The binder, a nanobody, covers a surface of ubiquitin-related modifier 1 where hydrophobic strand residues lie between a proline-containing loop and the C-terminal tail, with a run of acidic side chains along one edge.

Target sequence: MSKPVTVTLEFSGGLETVFNNIKSRKVTIPAPEDGKTLDMGYVVKYLADNLLKGNRDMFVLADKIRPGILVLINDADWELEGEEEYEPKDGDSLLFVSTLHGG

Starting binder sequence: QVQLVESGGGLVQPGGSLRLSCAASGFTVSSNYMTWVRQAPGKGPEWIADIRRSRTYYRDDSTKGRFTISRDNAKNTLYLQMTSLKPEDTALYYCTAIVMSGPFSRNVETYRGPGTQVTVSS

Predicted starting complex, target first:
Amino acid sequence: MSKPVTVTLEFSGGLETVFNNIKSRKVTIPAPEDGKTLDMGYVVKYLADNLLKGNRDMFVLADKIRPGILVLINDADWELEGEEEYEPKDGDSLLFVSTLHGG
Amino acid sequence: QVQLVESGGGLVQPGGSLRLSCAASGFTVSSNYMTWVRQAPGKGPEWIADIRRSRTYYRDDSTKGRFTISRDNAKNTLYLQMTSLKPEDTALYYCTAIVMSGPFSRNVETYRGPGTQVTVSS
């Protein structure tokens, strides 16, 4: 049974512009309603559905993170941590970096 | 000093082909995240294709059928091969990079080139 998790979300490379121009914020992410695992796949969808303001293409493709976005979990590339299957813990730092922005 | 310089754009007729180049200096293309992005007049930027390590990704199946991202590590250059060009492909095309200063570092920098214009018109 999943529980809510509190993480620090960080955005860089222009991604902050679709997250209310906030470069860093502490967020408590609720447990999935269907009892599924609270993993990074769920976190990405939650961010896209609940916190993102504006063009979804800058963050997700069909509810999965755009592949050109670098995801760091506690300063390590999430490919080292299991990508979408990593289960975040309270106090984790999640940094998302993009290079997309023009105006 | 990191630099990205695109070339290979121009005026082509519908159905034509172009190969865009992005010459990189100051970092190694094979070790970093690189993207081709385009921006048409009056529209926001639109990513086309990403390459990271050994994998390539495309925005959608239509783009994948006509555009191919690749790189030449010896020349430190990223490419976008475009075929079956359509008027709606008219845009400024530029490459971007996310450069990491180490496997466990928050020192991540992003770079964008000035772009090369592609115009598809009769």

All structures and binding outcomes here are computed, and none has been checked by experiment. Numbering runs sequentially along each chain and follows no antibody scheme. Each step alters the reference, meaning the best design so far, and residues belong to the binder unless assigned to the target.

Step 1 replaces I with R at position 98, and the binder is predicted to grip the target far worse. I98, in CDR3, rests against target L70, V97 and T99, whereas the arginine variant cannot be placed reliably. A long, charged side chain probably suits this largely nonpolar patch poorly. The starting design remains the reference.

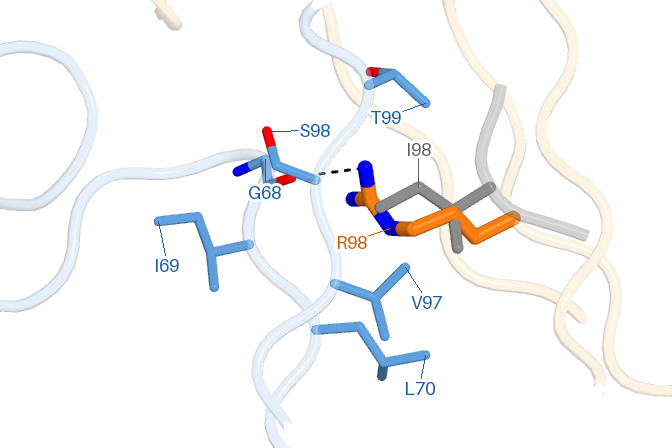
I to R at position 98 near target L70, V97 and T99, with the old side chain gray, the new one orange and target residues blue. Only one of the repeated predictions is pictured each time, with dashes for its possible hydrogen bonds; the text counts only contacts that most of the models share.

In step 2, with D to L at position 50, predicted affinity falls. This CDR2 aspartate forms a salt bridge with target R66 and a hydrogen bond to the backbone of target G68. Leucine can make neither, and its contact with target P67 apparently does not compensate. D50 stays.

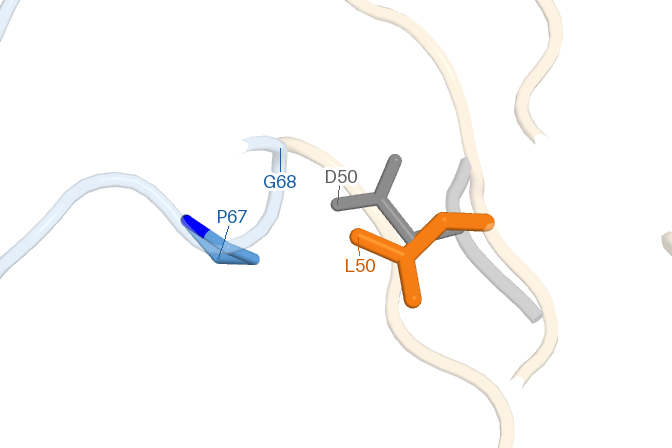
D to L at position 50 beside target P67 and G68, with the old binder laid onto the new pose.

Step 3 combines I to T at position 98, P to K at 103 and R to S at 106, for a large loss in computed affinity. No dependable pose emerges. P103 only grazes the target, but I98 covers the hydrophobic patch and R106 pairs with target E10 and D75. Losing either could be costly, though the effects cannot be separated. None is kept.

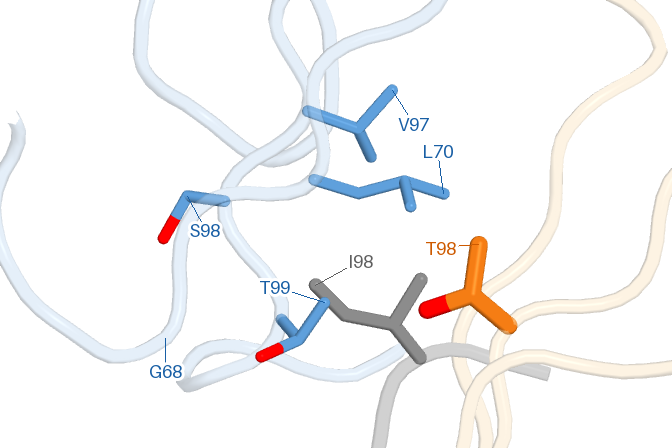
I to T at position 98, with target L70, V97 and T99.

In step 4, Y to F at position 111 has essentially no effect on predicted binding. The tyrosine merely brushes target T99 and the phenylalanine makes no lasting contact, so the hydroxyl seems dispensable. The reference is unchanged.

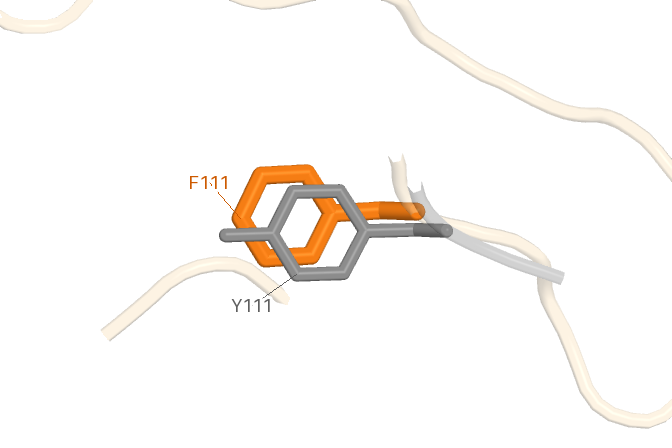
Y to F at position 111, with no target residue near enough to draw.

With R to H at position 53, in step 5, the modelled grip is about the same. Salt bridges to target D77 and E79 give way to a hydrogen bond with target E79, suggesting that a polar contact suffices here without a full charge. R53 is retained.

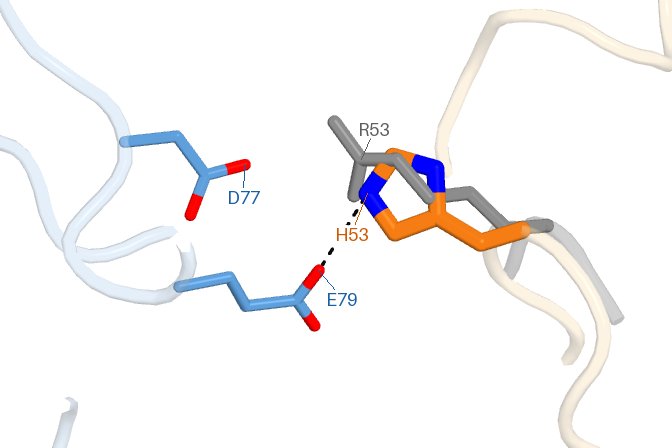
R to H at position 53, with target D77 and E79.

Step 6 makes R to K at position 52, and predicted affinity stays about where it was. Lysine preserves the hydrogen bond to the backbone of target P67 but loses the salt bridges to target E79 and E83, which therefore seem to add little. The replacement is not adopted.

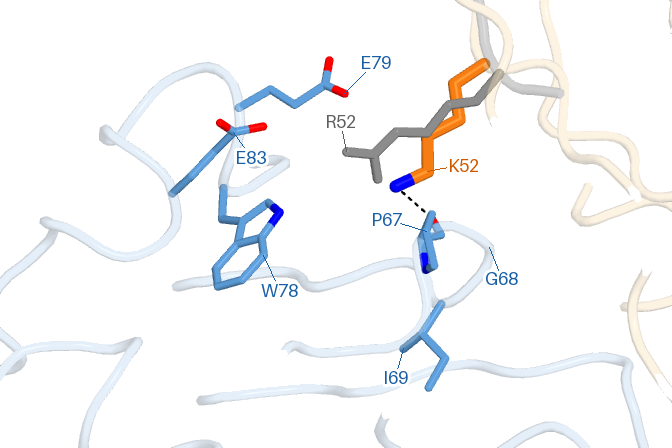
R to K at position 52, with target P67, E79 and E83.

Step 7 joins R to Y at position 52, S to P at 105 and T to F at 110, giving a large predicted loss in affinity. The variant has no trustworthy placement. Aromatic rings might crowd the sites where R52 meets the acidic edge and T110 meets target T99, or proline might distort CDR3, but no single cause is isolated. The reference stands.

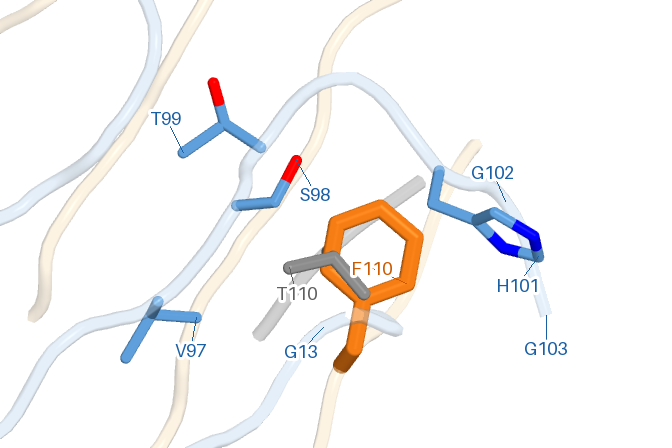
T to F at position 110, with target S98, T99 and H101.

In step 8, R to T at position 59 leaves modelled binding much the same. The salt bridge to target D57 disappears, threonine lies against target P67, and S54 and R55 gain hydrogen bonds to target E79. These exchanges may roughly cancel, and R59 stays.

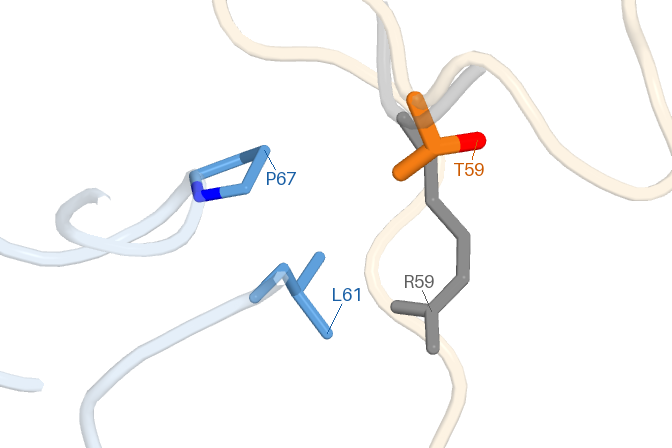
R to T at position 59 near target L61 and P67, with the old binder laid onto the new pose.

With T to L at position 96, I to L at 98 and T to K at 110, the binder of step 9 is expected to grip the target worse. L98 touches the same residues as isoleucine, and K110 adds hydrogen bonds to the backbone of target S98 and H101. L96, however, cannot reproduce the hydrogen bond from threonine to target T99. That loss may contribute, although it is not tested alone here. The set is discarded.

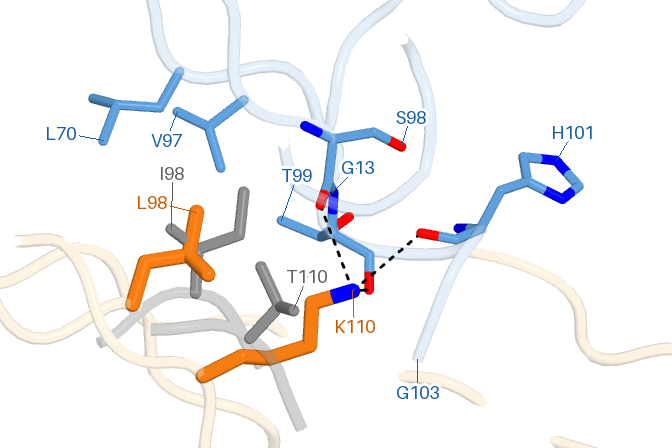
T to K at position 110 and I to L at 98, with target L70, V97, S98, T99 and H101.

In step 10, with F to E at position 104, computed affinity holds roughly steady. The ring's contact with target A76 is lost, and glutamate only skims target D75. Elsewhere, T35, W47 and S54 gain contacts while the framework residues V37 and P45 leave target L100. The ring appears unnecessary, but the reference does not change.

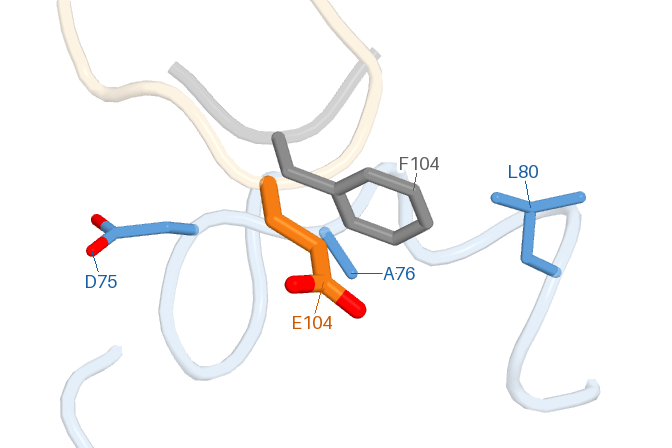
F to E at position 104, with target D75, A76 and L80.

Step 11, T to I at position 96, brings a loss in predicted affinity. T96 both touches target T99 and hydrogen-bonds to it, and the variant's pose is uncertain. Isoleucine is branched like threonine but larger and without a hydroxyl, so small size or polarity probably matters, consistent with step 9. T96 is kept.

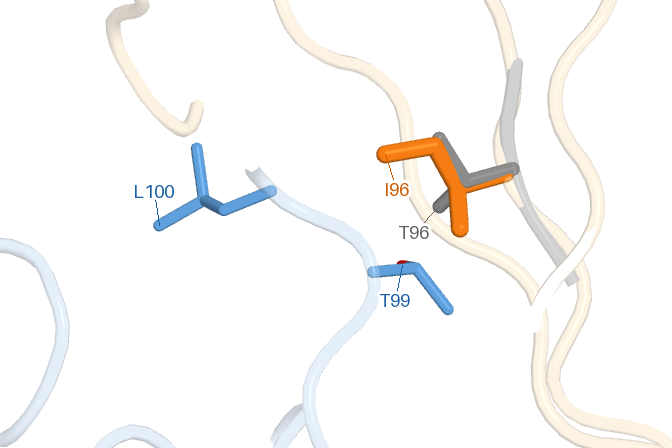
T to I at position 96 near target T99 and L100, with the variant laid onto the earlier pose.

In step 12, T to I at position 35, I to V at 98 and T to E at 110 together weaken predicted binding. I35 scarcely reaches the target, and E110 gains a hydrogen bond to the backbone of target L100. The shorter V98 retains target T99 but loses target L70 and V97. Poorer coverage of the hydrophobic patch is a plausible, unisolated cause. None carries forward.

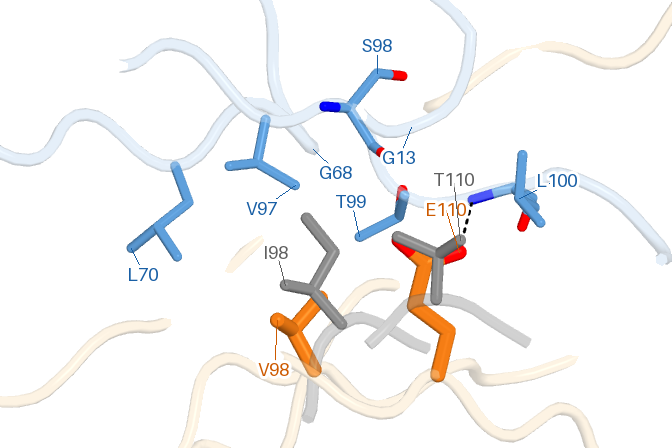
T to E at position 110 and I to V at 98, with target L70, V97, T99 and L100.

With F to R at position 104, in step 13, the binder is predicted to grip the target better. Arginine keeps the contact with target A76 and adds a salt bridge to target E81. The shifts elsewhere mirror those seen with glutamate in step 10, which brings no gain, so the benefit probably comes from a long, positive side chain reaching the acidic edge. This variant becomes the reference.

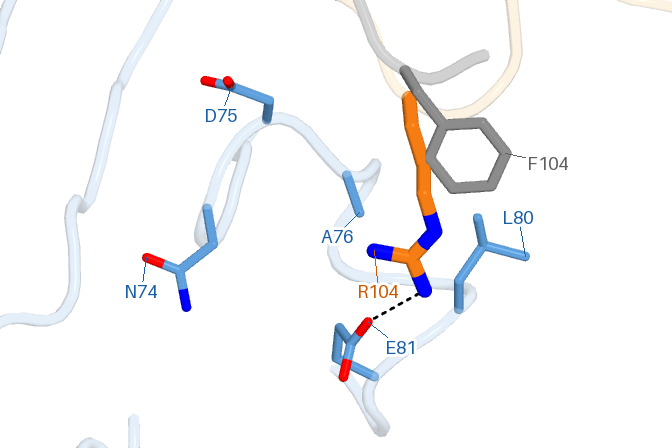
F to R at position 104, with target D75, A76 and E81.

Step 14 makes R to K at position 53, S to Y at 54 and R to H at 106, and modelled affinity falls. Position 53 stays marginal, while Y54 trades a hydrogen bond to target E79 for packing against target E79 and L80. Histidine, shorter than arginine and mostly neutral, loses the salt bridges to target E10 and D75. That is a likely contributor, though the replacements act together. The step 13 design remains the reference.

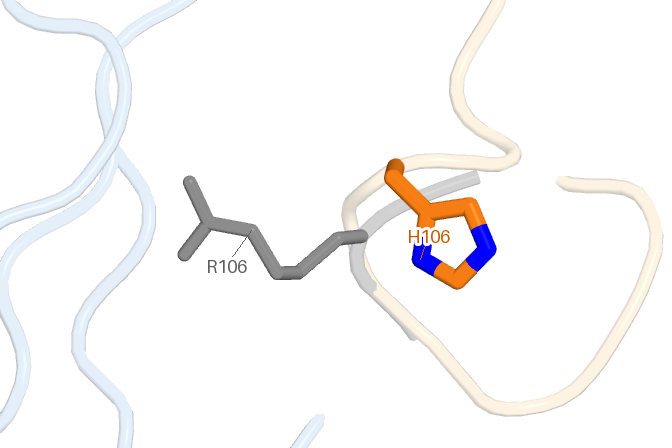
R to H at position 106, with the old binder laid onto the new pose and no target residue near enough to draw.

Step 15 combines R to H at position 52, Y to R at 57 and M to R at 100, for a gain in computed affinity. H52 exchanges a hydrogen bond to the backbone of target I69 for bonds to target D77 and E79. R57 stays against target P67 but leaves target R66. R100 gives up target L70, keeps target L72 and bonds to the backbone of target D75.

Extra positive charge and well-placed hydrogen-bond donors plausibly suit this acidic surface, even though R104 loses its salt bridge to target E81. No replacement can be credited alone, and all three enter the reference.

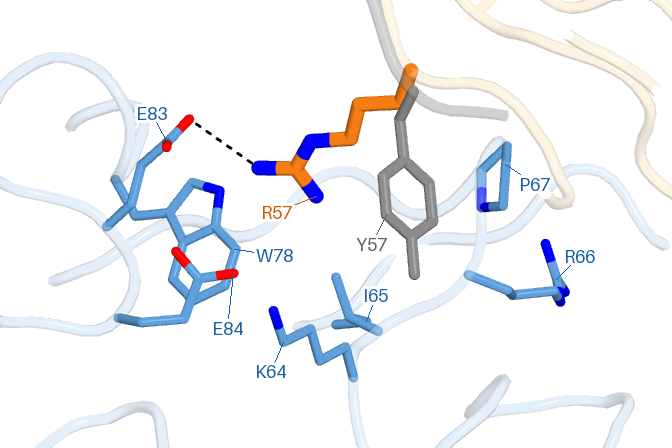
Y to R at position 57, with target R66, P67, W78 and E83.

In step 16, R to Y at position 57, E to K at 109 and T to K at 110 greatly weaken predicted binding. In the reference, R57 meets target P67, T110 meets target T99 and E109 has no stable partner on the target. The variant yields no credible pose, so contacts cannot explain the result, but adding positive charge is evidently not enough. The set is dropped.

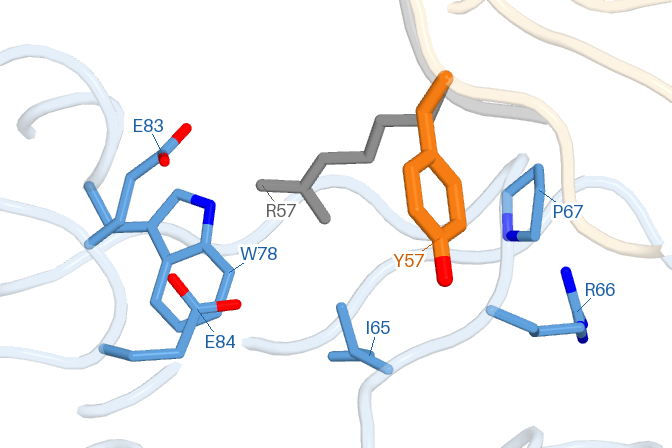
R to Y at position 57 near target R66, P67 and E83, with the variant laid onto the earlier pose.

With Y to E at position 33, R to K at 53 and A to K at 97, in step 17, the expected grip is far worse. Y33, in CDR1, covers target G68, I69 and L70, R53 lies against target E79, and A97 hardly meets target T99. The variant cannot be positioned with confidence. A carboxylate between hydrophobic and acidic target residues, or a bulky lysine at 97, could be responsible. The reference holds.

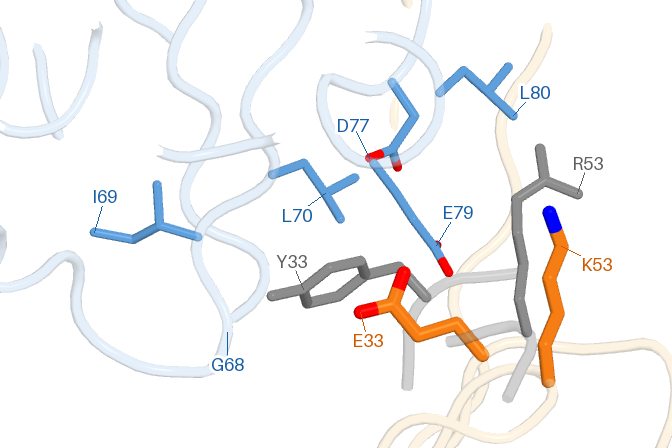
Y to E at position 33 and R to K at 53, with target G68, I69, L70, D77 and E79.

In step 18, with Y to M at position 33, predicted affinity rises. Methionine still covers target G68, I69 and L70, although the hydrogen bond to the backbone of target I69 is gone, and R53 gains a salt bridge to target E79. A flexible, nonpolar side chain may fit here more easily than a rigid ring. M33 joins the reference.

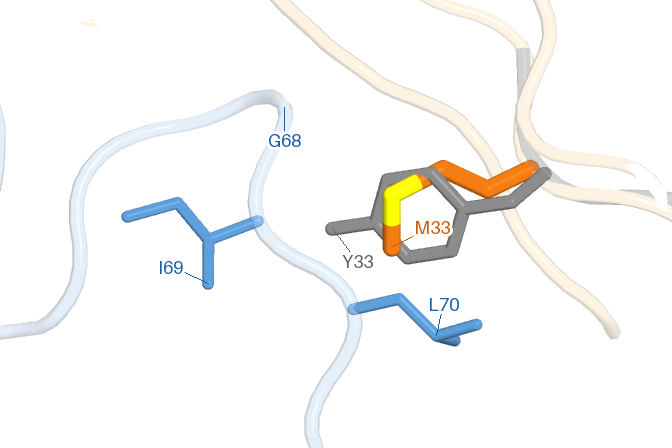
Y to M at position 33, with target G68, I69 and L70.

Step 19, R to V at position 55, gives no appreciable change in modelled affinity. Valine touches target E79 in place of the salt bridge to target E83. R53 also loses its bridge to target E79, while R100 gains one to target D77, so charge pairs along this edge seem partly interchangeable. R55 stays.

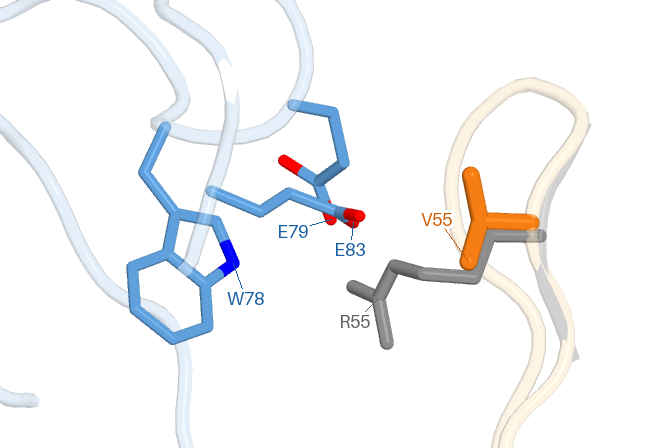
R to V at position 55, with target W78, E79 and E83.

The best design overall is that of step 18, which has a confidently modelled interface and is predicted to bind far better than the start. It carries Y to M at position 33, R to H at 52, Y to R at 57, M to R at 100 and F to R at 104.

Final binder sequence: QVQLVESGGGLVQPGGSLRLSCAASGFTVSSNMMTWVRQAPGKGPEWIADIHRSRTRYRDDSTKGRFTISRDNAKNTLYLQMTSLKPEDTALYYCTAIVRSGPRSRNVETYRGPGTQVTVSS

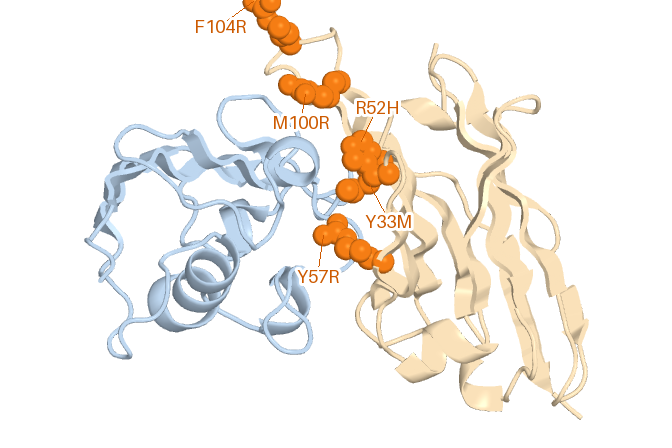
The final complex, with the target pale blue, the binder pale orange and the side chains that differ from the start as orange spheres.

The predictions favor a nonpolar center, with M33 over target G68, I69 and L70, and I98 on target L70 and V97. Beside it they favor small polar residues: D50 at the backbone of target G68, and threonines at 96 and 110 against target T99. Along the acidic edge they favor arginines and hydrogen-bond donors, notably R106 against target E10 and D75, and H52, R57 and R100 as a group. Arginine is also preferred at 104, although its salt bridge does not persist. Positions 53, 55, 59 and 111 tolerate the single replacements tried.

The predictions argue most directly against arginine at 98 and against aliphatic side chains in place of D50 or T96. Shortening I98, replacing R106 or T110, and putting glutamate at 33 also look best avoided, though that evidence comes only from combined replacements.